# Shaping a minibinder against a bacterial DUF1738 protein

The target is a bacterial protein containing DUF1738, a domain of unknown function.

Target sequence, possibly one domain of the protein: MSETRTDTYQRITDTIIRQLEAGTRPWMQPWNASRLGGSLPKPLRANGESYRGINILLLWIASATHGFRHDRFMTYRQAQELGGQVRKGETGTAIVKYGTITRSTDTNQSDEAGETGENERQIPYLKTYAVFNLSQIDGLPEALYAETVPLPAEQRIERADRFVANTGARIQHGGSRACYIPALDLIRMPPFATFENAEAYHSTVLHELSHWSGSSQRLDRLKSTDRRHQAYQFEELVAEITACFLSADLGITATVRPESASYLASWLAVMKEDSRAIFRAASKAQAAADYLHSLQDQKAAA

The site spans helices near the target's N-terminus, a group of strands and the neighboring loops. The binder has 68 residues, forming two helices and then a long acidic loop that ends in a hydrophobic tail.

Starting binder: MSDEDNSFDAVTQSFLREQRQLMQRLLAKKAAGTITPEQMAILEVLLSDDDGDGDGGDDNVVVILLLQ

Backbone model:
Amino acid sequence: MSETRTDTYQRITDTIIRQLEAGTRPWMQPWNASRLGGSLPKPLRANGESYRGINILLLWIASATHGFRHDRFMTYRQAQELGGQVRKGETGTAIVKYGTITRSTDTNQSDEAGETGENERQIPYLKTYAVFNLSQIDGLPEALYAETVPLPAEQRIERADRFVANTGARIQHGGSRACYIPALDLIRMPPFATFENAEAYHSTVLHELSHWSGSSQRLDRLKSTDRRHQAYQFEELVAEITACFLSADLGITATVRPESASYLASWLAVMKEDSRAIFRAASKAQAAADYLHSLQDQKAAA
Amino acid sequence: MSDEDNSFDAVTQSFLREQRQLMQRLLAKKAAGTITPEQMAILEVLLSDDDGDGDGGDDNVVVILLLQ
């Protein structure tokens, strides 16, 4: 049988690599120019909930590619169920569902062999689906086509301030470099005044909050102390994507942030070495974002 | 639209086509009685009534093992 499965991961990853090599970041350069006020929301499913993980990146790329003005996507069947119709000739966007199939030594039953808990064989799979943007669909309820007016910039910045504060992360301002210091459980940020604007500041602090979320007392994602190690380089990719997901949630403009050529080169090296890395990074970024959002409600009195 | 935009569409449409072709081959094997248990499990995933709203298993290091 052919190796189509391996090609699938590689081909998606190669598409993202080409975007990065061309100077375009699918998670940073929205597409949007038009009415969006400089911030692109996450793509939404038919029911209004955000997509997750790698599907966010895929749908952002599709929106940039096609100039989609709406953030909502749905399957052909979902459109019909809502009374709409995908227009003839429209091409859907492939998104993925990751899952596992349990396999045993006895025709998918693992209860008997080994019996160590590690003997159960999980066969991961990646299934694709076609979804269509509202721009490709006629006849849906008019409320779905209504455009959302973004909050004023000051309110979005205030929301980002509250988001950061509600995490409880210790942030010390000073010096010239932003970083998270695991040994101290401390985020260090350059003074606010050194940033071009509030959005540049928040984009940077959200990146460091991603690292903060990965400490051993939280998500325990920081597996290497060697900054040249591939695991550290992968963590930088996770932090960048996490910052972009959170920026979208908070309505912070996804501007081109200064980043060294070494960060870009490190991301490319990780993705070229492992065609699955971007999928894992998007999954870890989603988990980091979920965790940071979970801290917003833990202090109901705060 | 840029050339990169067309490349993205071509790649993603090929995924949908290849998956549909795989499903068709597995259905033929099922009808012929030659489908293996692993292939049957894959076919059941391909036929599942998912609408693209599912999340999948997020934390796994993922290897696609769709057999042909």

Every structure and outcome here is computed, and none has been measured. Each trial mutates the binder and is compared with the baseline, the best design up to that point.

## The helices and the acidic loop

Q: Trial 1 combines L16F, E18W and D50A. In the first helix, L16 rests against the target's A94 and T128 to A130, while E18 forms a salt bridge with target R11. In the loop, D50 pairs with target K97. How does a more hydrophobic set fare?

A: The calculation disfavors it, and the baseline stays. No reliable pose emerges, so the new contacts are unknown. Removing charge partners while adding bulk could be responsible, but the mutations cannot be judged separately.

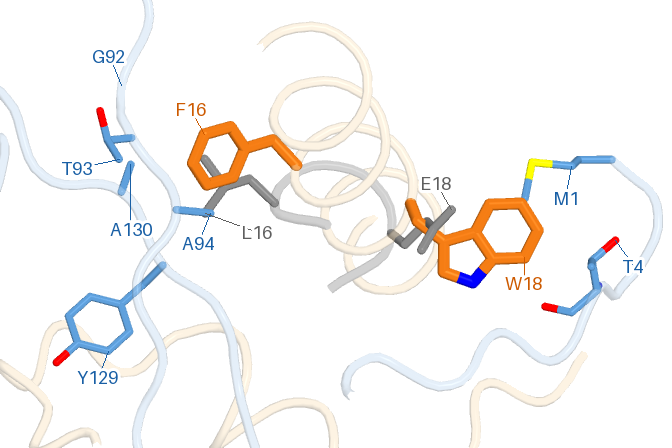
L16F and E18W near target T4, A94, Y129 and A130, with old side chains in gray, new ones in orange and target residues in blue. Throughout, dashed lines are the polar contacts of just the one model drawn; the discussion ignores those that don't recur across predictions.

Q: Trial 2 makes A41L and D55V. A41, in the second helix, touches the target's I101, and loop residue D55 has a salt bridge to target R52. What follows from this exchange?

A: The pair is favored and joins the baseline. L41 reaches the target's I101, R103 and I123, while V55 lies against its R52, S283 and Q286. Broader packing may outweigh the lost charge pair, though the loop also rearranges and neither mutation is tested alone.

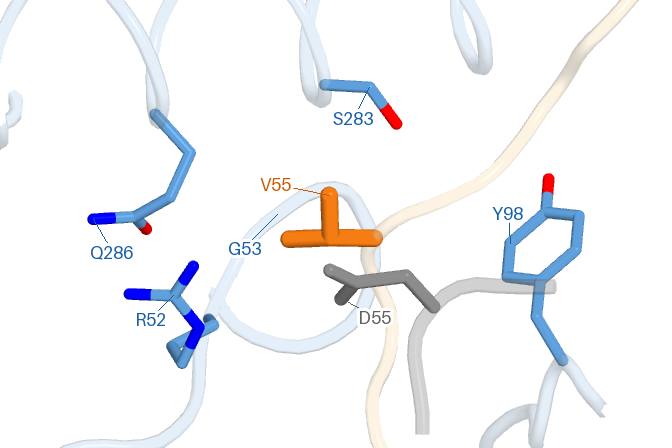
D55V among target R52, S283 and Q286, with the old binder overlaid on the new pose.

Q: Trial 3 brings F8D, G52A and D59T. F8, in the first helix, contacts the target's T15, I61, A62 and T93. In the loop, G52 makes backbone hydrogen bonds to target R45 and Y129, and D59 grazes target R276. What is the result?

A: This set is disfavored and dropped, and the binder cannot be placed with confidence. A charge on a largely nonpolar patch is a plausible cause, as is restricting the loop by replacing glycine.

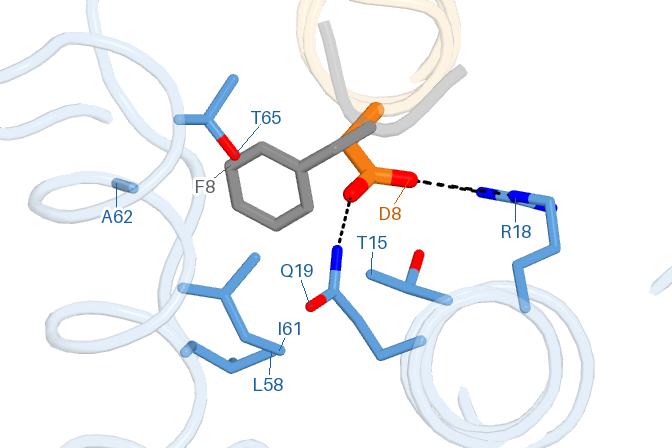
F8D beside target T15, L58, I61 and A62.

## The helical faces

Q: Trial 4 makes only F15I. In the first helix, F15 sits against the target's T8, R11 and I12. How does a branched side chain compare with the ring?

A: Isoleucine is favored by the calculation and is kept. It holds R11 and I12 and gains T128 in place of T8, while the binder's L16 also meets target T128. The smaller side chain may let the helix settle closer to that strand.

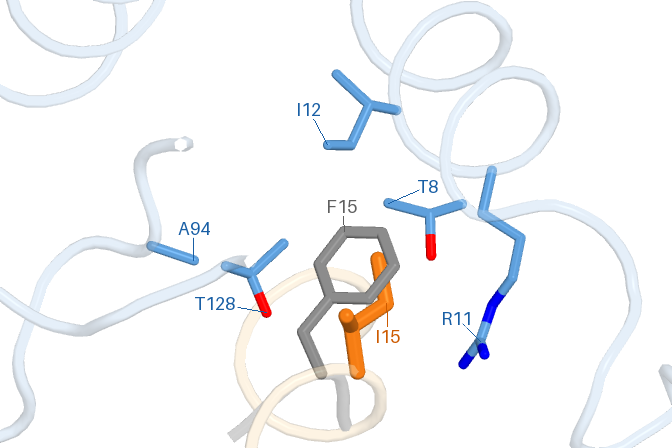
F15I among target T8, R11, I12 and T128.

Q: Trial 5 pairs N6D with F8H. N6, just before the first helix, touches the target's R18 and hydrogen-bonds to it through the backbone. F8 covers the target patch around T15, L58 and I61. What do an acid and a polar ring do here?

A: They are disfavored, and neither is retained. D6 keeps the backbone bond but forms no salt bridge, and H8 only brushes target T15 and Q19. Lost hydrophobic packing is the likelier explanation, although N6D may contribute.

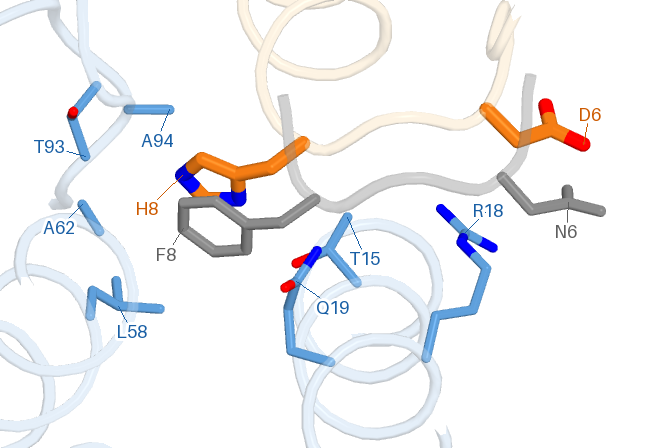
F8H and N6D near target T15, R18, Q19 and L58.

Q: Trial 6 is E38D, in the second helix, where E38 currently has no stable contact with the target. Does shortening an acid by one carbon matter?

A: It does: the calculation favors D38, which enters the baseline. It forms a salt bridge with target R103, while the binder's E44 loses its own. Glutamate at position 38 reaches R103 in some other models, so the shorter acid may simply hold the pairing more steadily.

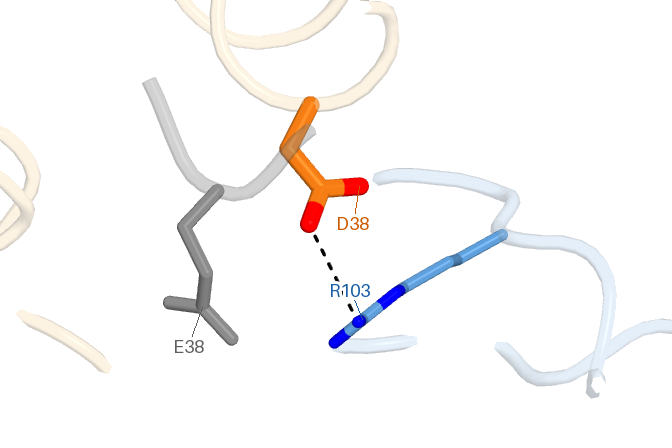
E38D beside target R103.

Q: Trial 7 makes Q19E, E44K, S48E and G57D. Q19, in the first helix, hydrogen-bonds to the backbone of target T128, and S48, in the loop, bonds to target K97 and K127. E44 and G57 lack steady partners. How is this redistribution of charge received?

A: The combination is favored, and all four carry forward. E19 keeps the T128 bond and adds a salt bridge to target K127, while E48 pairs with target K97 and bonds to Y129. K44 and D57 find no lasting contact. Matching the lysines with acids probably helps, but no mutation is isolated.

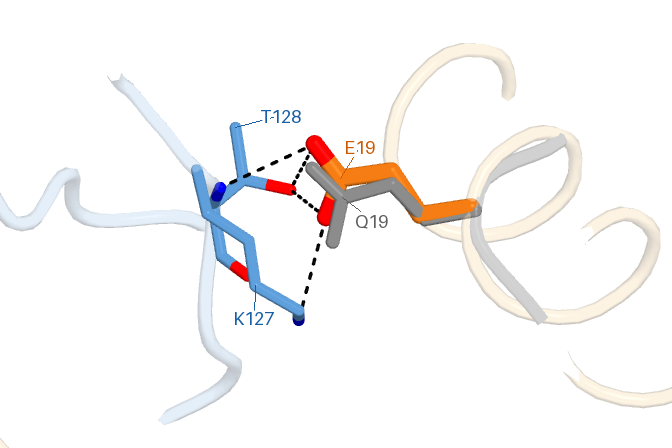
Q19E beside target K127 and T128.

## The loop and the tail

Q: Trial 8 makes D53E alone. This loop aspartate forms a salt bridge with the target's R52. What does the same charge on a longer side chain do?

A: It is strongly disfavored by the calculation, and the baseline stands. E53 has no stable partner, and the binder's G54, V55 and D58 lose contacts with the target's I54, Q286 and Y9, respectively. The loop appears to shift in this model, spreading the cost beyond the salt bridge.

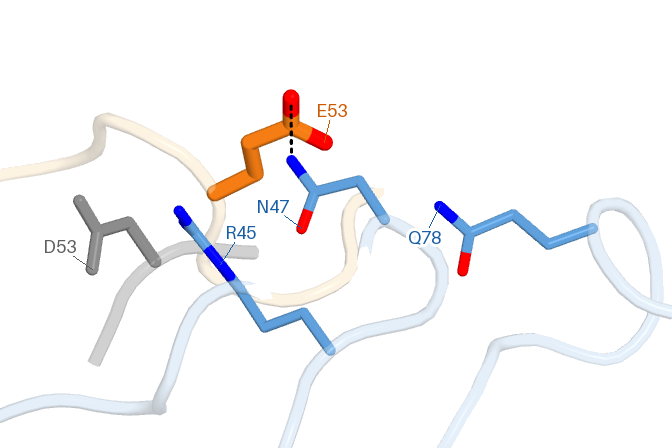
D53E near target R45, N47 and Q78, with the old binder overlaid on the new pose.

Q: Trial 9 is V62P, in the tail. V62 makes backbone-to-backbone hydrogen bonds with the target's strand residues P124 and L126. How does proline fare there?

A: The calculation disfavors it, so valine remains. P62 touches P124, but the backbone bonds disappear. Proline has no amide hydrogen to donate and fits poorly into paired strands, which probably explains the loss.

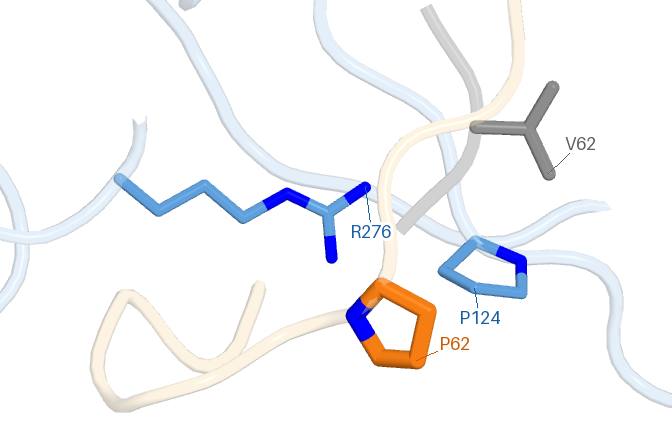
V62P near target P124 and R276, with the old binder overlaid on the new pose.

Q: Trial 10 makes D53E again, now with E4S near the N-terminus and Q24E in the first helix. D53 still pairs with target R52, while E4 and Q24 have no steady contacts. What happens this time?

A: Together they are favored and become the baseline. E53 now makes backbone-to-backbone bonds with the target's V96 and Y98, while S4 and E24 remain without partners. The contacts do not explain how these distant mutations reverse trial 8. The effect of D53E evidently depends on its context.

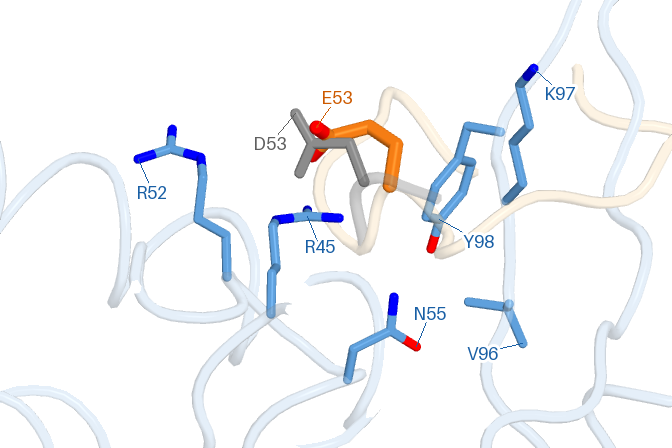
D53E near target R52, V96, K97 and Y98.

## Where helices and loop meet the target's charges

Q: Trial 11 makes E18Y. From the first helix, E18 now forms salt bridges with the target's R5 and R11. What comes of offering an aromatic ring to these arginines?

A: Tyrosine is disfavored and is not adopted. It lies against target T6, and the salt bridges are gone. The arginines seem to prefer an acid, which also fits the result with E18W in trial 1.

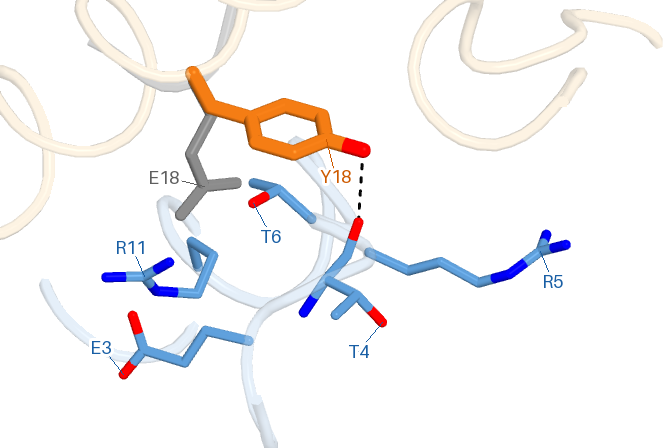
E18Y near target R5, T6 and R11.

Q: Trial 12 combines D51E, N60E and I64F. In the loop, D51 pairs with target R45, bonds to Q78, and makes backbone bonds to R45 and Y51. N60 skims target P124. In the tail, I64 touches target Y125 and K127 and pairs its backbone with L126. How do larger side chains compare?

A: The calculation disfavors them, leaving the baseline unchanged. E51 keeps the salt bridge and adds side-chain contacts, but loses its backbone bonds. E60 still only skims P124, and F64 lies against target I101 and Y125 without the L126 pairing. Lost backbone bonding may outweigh the new contacts.

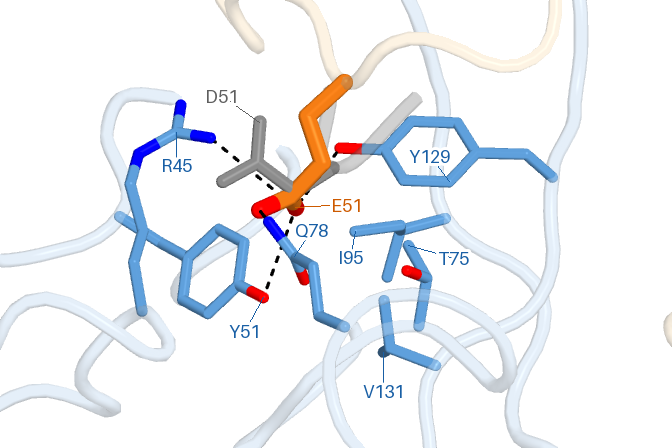
D51E among target R45, Y51, Q78 and Y129.

Q: Trial 13 makes I15L, E19Q, D38E and E53D. I15 touches the target's T8, R11, I12 and T128. E19 pairs with target K127, D38 with target R103, and E53 bonds to the backbone of target V96 and Y98. What do four conservative swaps add up to?

A: The set is disfavored and discarded. L15 loses T128, and Q19 loses the K127 salt bridge. E38 still pairs with R103, while D53 regains R52 and keeps Y98 but gives up V96. Several small losses may accumulate, with no single cause established.

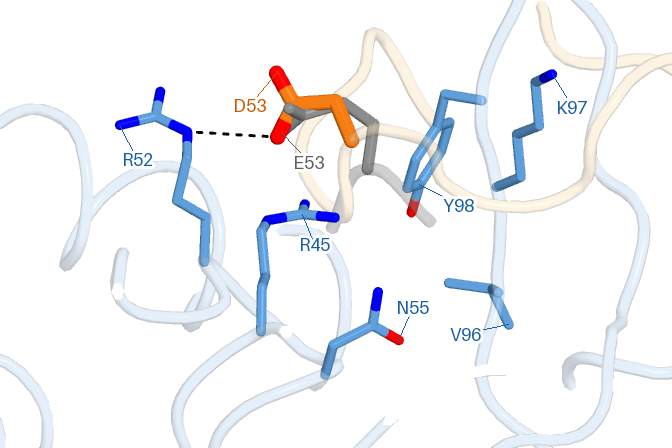
E53D near target R52, V96, K97 and Y98.

Q: Trial 14 makes F8L, L16S, E53L and V55A. In the first helix, F8 contacts target T15, L58 and I61, and L16 contacts A94 and T128 to A130. In the loop, E53 bonds to target V96 and Y98, and V55 touches R52 and Q286. Where does this leave the design?

A: It is heavily disfavored by the calculation, and the baseline holds. L8 no longer reaches L58, S16 and A55 make only glancing contacts, and L53 exchanges its backbone bonds for contact with target R45. Thinner packing at several anchors probably contributes.

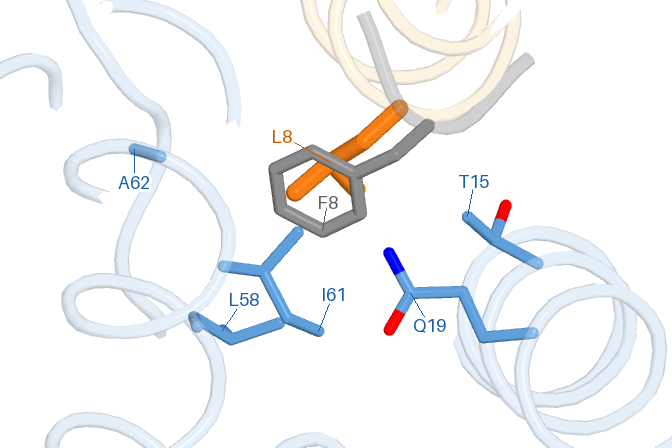
F8L beside target T15, L58 and I61.

## The whole interface

The best design is the one from trial 10, carrying E4S, F15I, Q19E, Q24E, E38D, A41L, E44K, S48E, D53E, D55V and G57D. The calculation favors it by a wide margin over the start, and its predicted interface is confident.

Final binder: MSDSDNSFDAVTQSILREERQLMERLLAKKAAGTITPDQMLILKVLLEDDDGEGVGDDDNVVVILLLQ

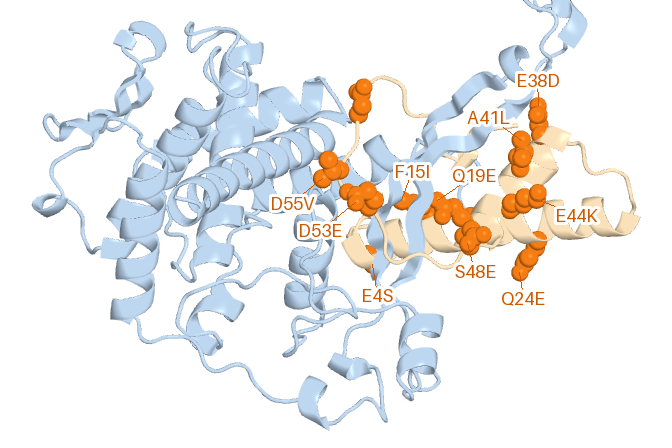
The final complex, with the target in pale blue, the binder in pale orange and side chains that differ from the start as orange spheres.

The predictions favor a binder that combines hydrophobic anchors with well-placed acids. The anchors are the binder's F8, I15 and L16 in the first helix, L41 in the second and V55 in the loop. Among these, only isoleucine at 15 is supported by a lone mutation.

Acids suit the target's basic residues: binder E18 meets target R5 and R11, E19 meets K127, D38 meets R103, D50 meets K97 and D51 meets R45. The loop and tail add backbone bonds through binder positions 51 to 54, 62 and 64. Position 53 is best judged in context, since the same glutamate gives opposite outcomes.

The predictions argue against proline at 62 and an aromatic ring at 18. With less certainty, because these changes come in groups, they also argue against polar residues at 8, shrinking the anchors, and substitutions that cost the loop or tail its backbone bonds.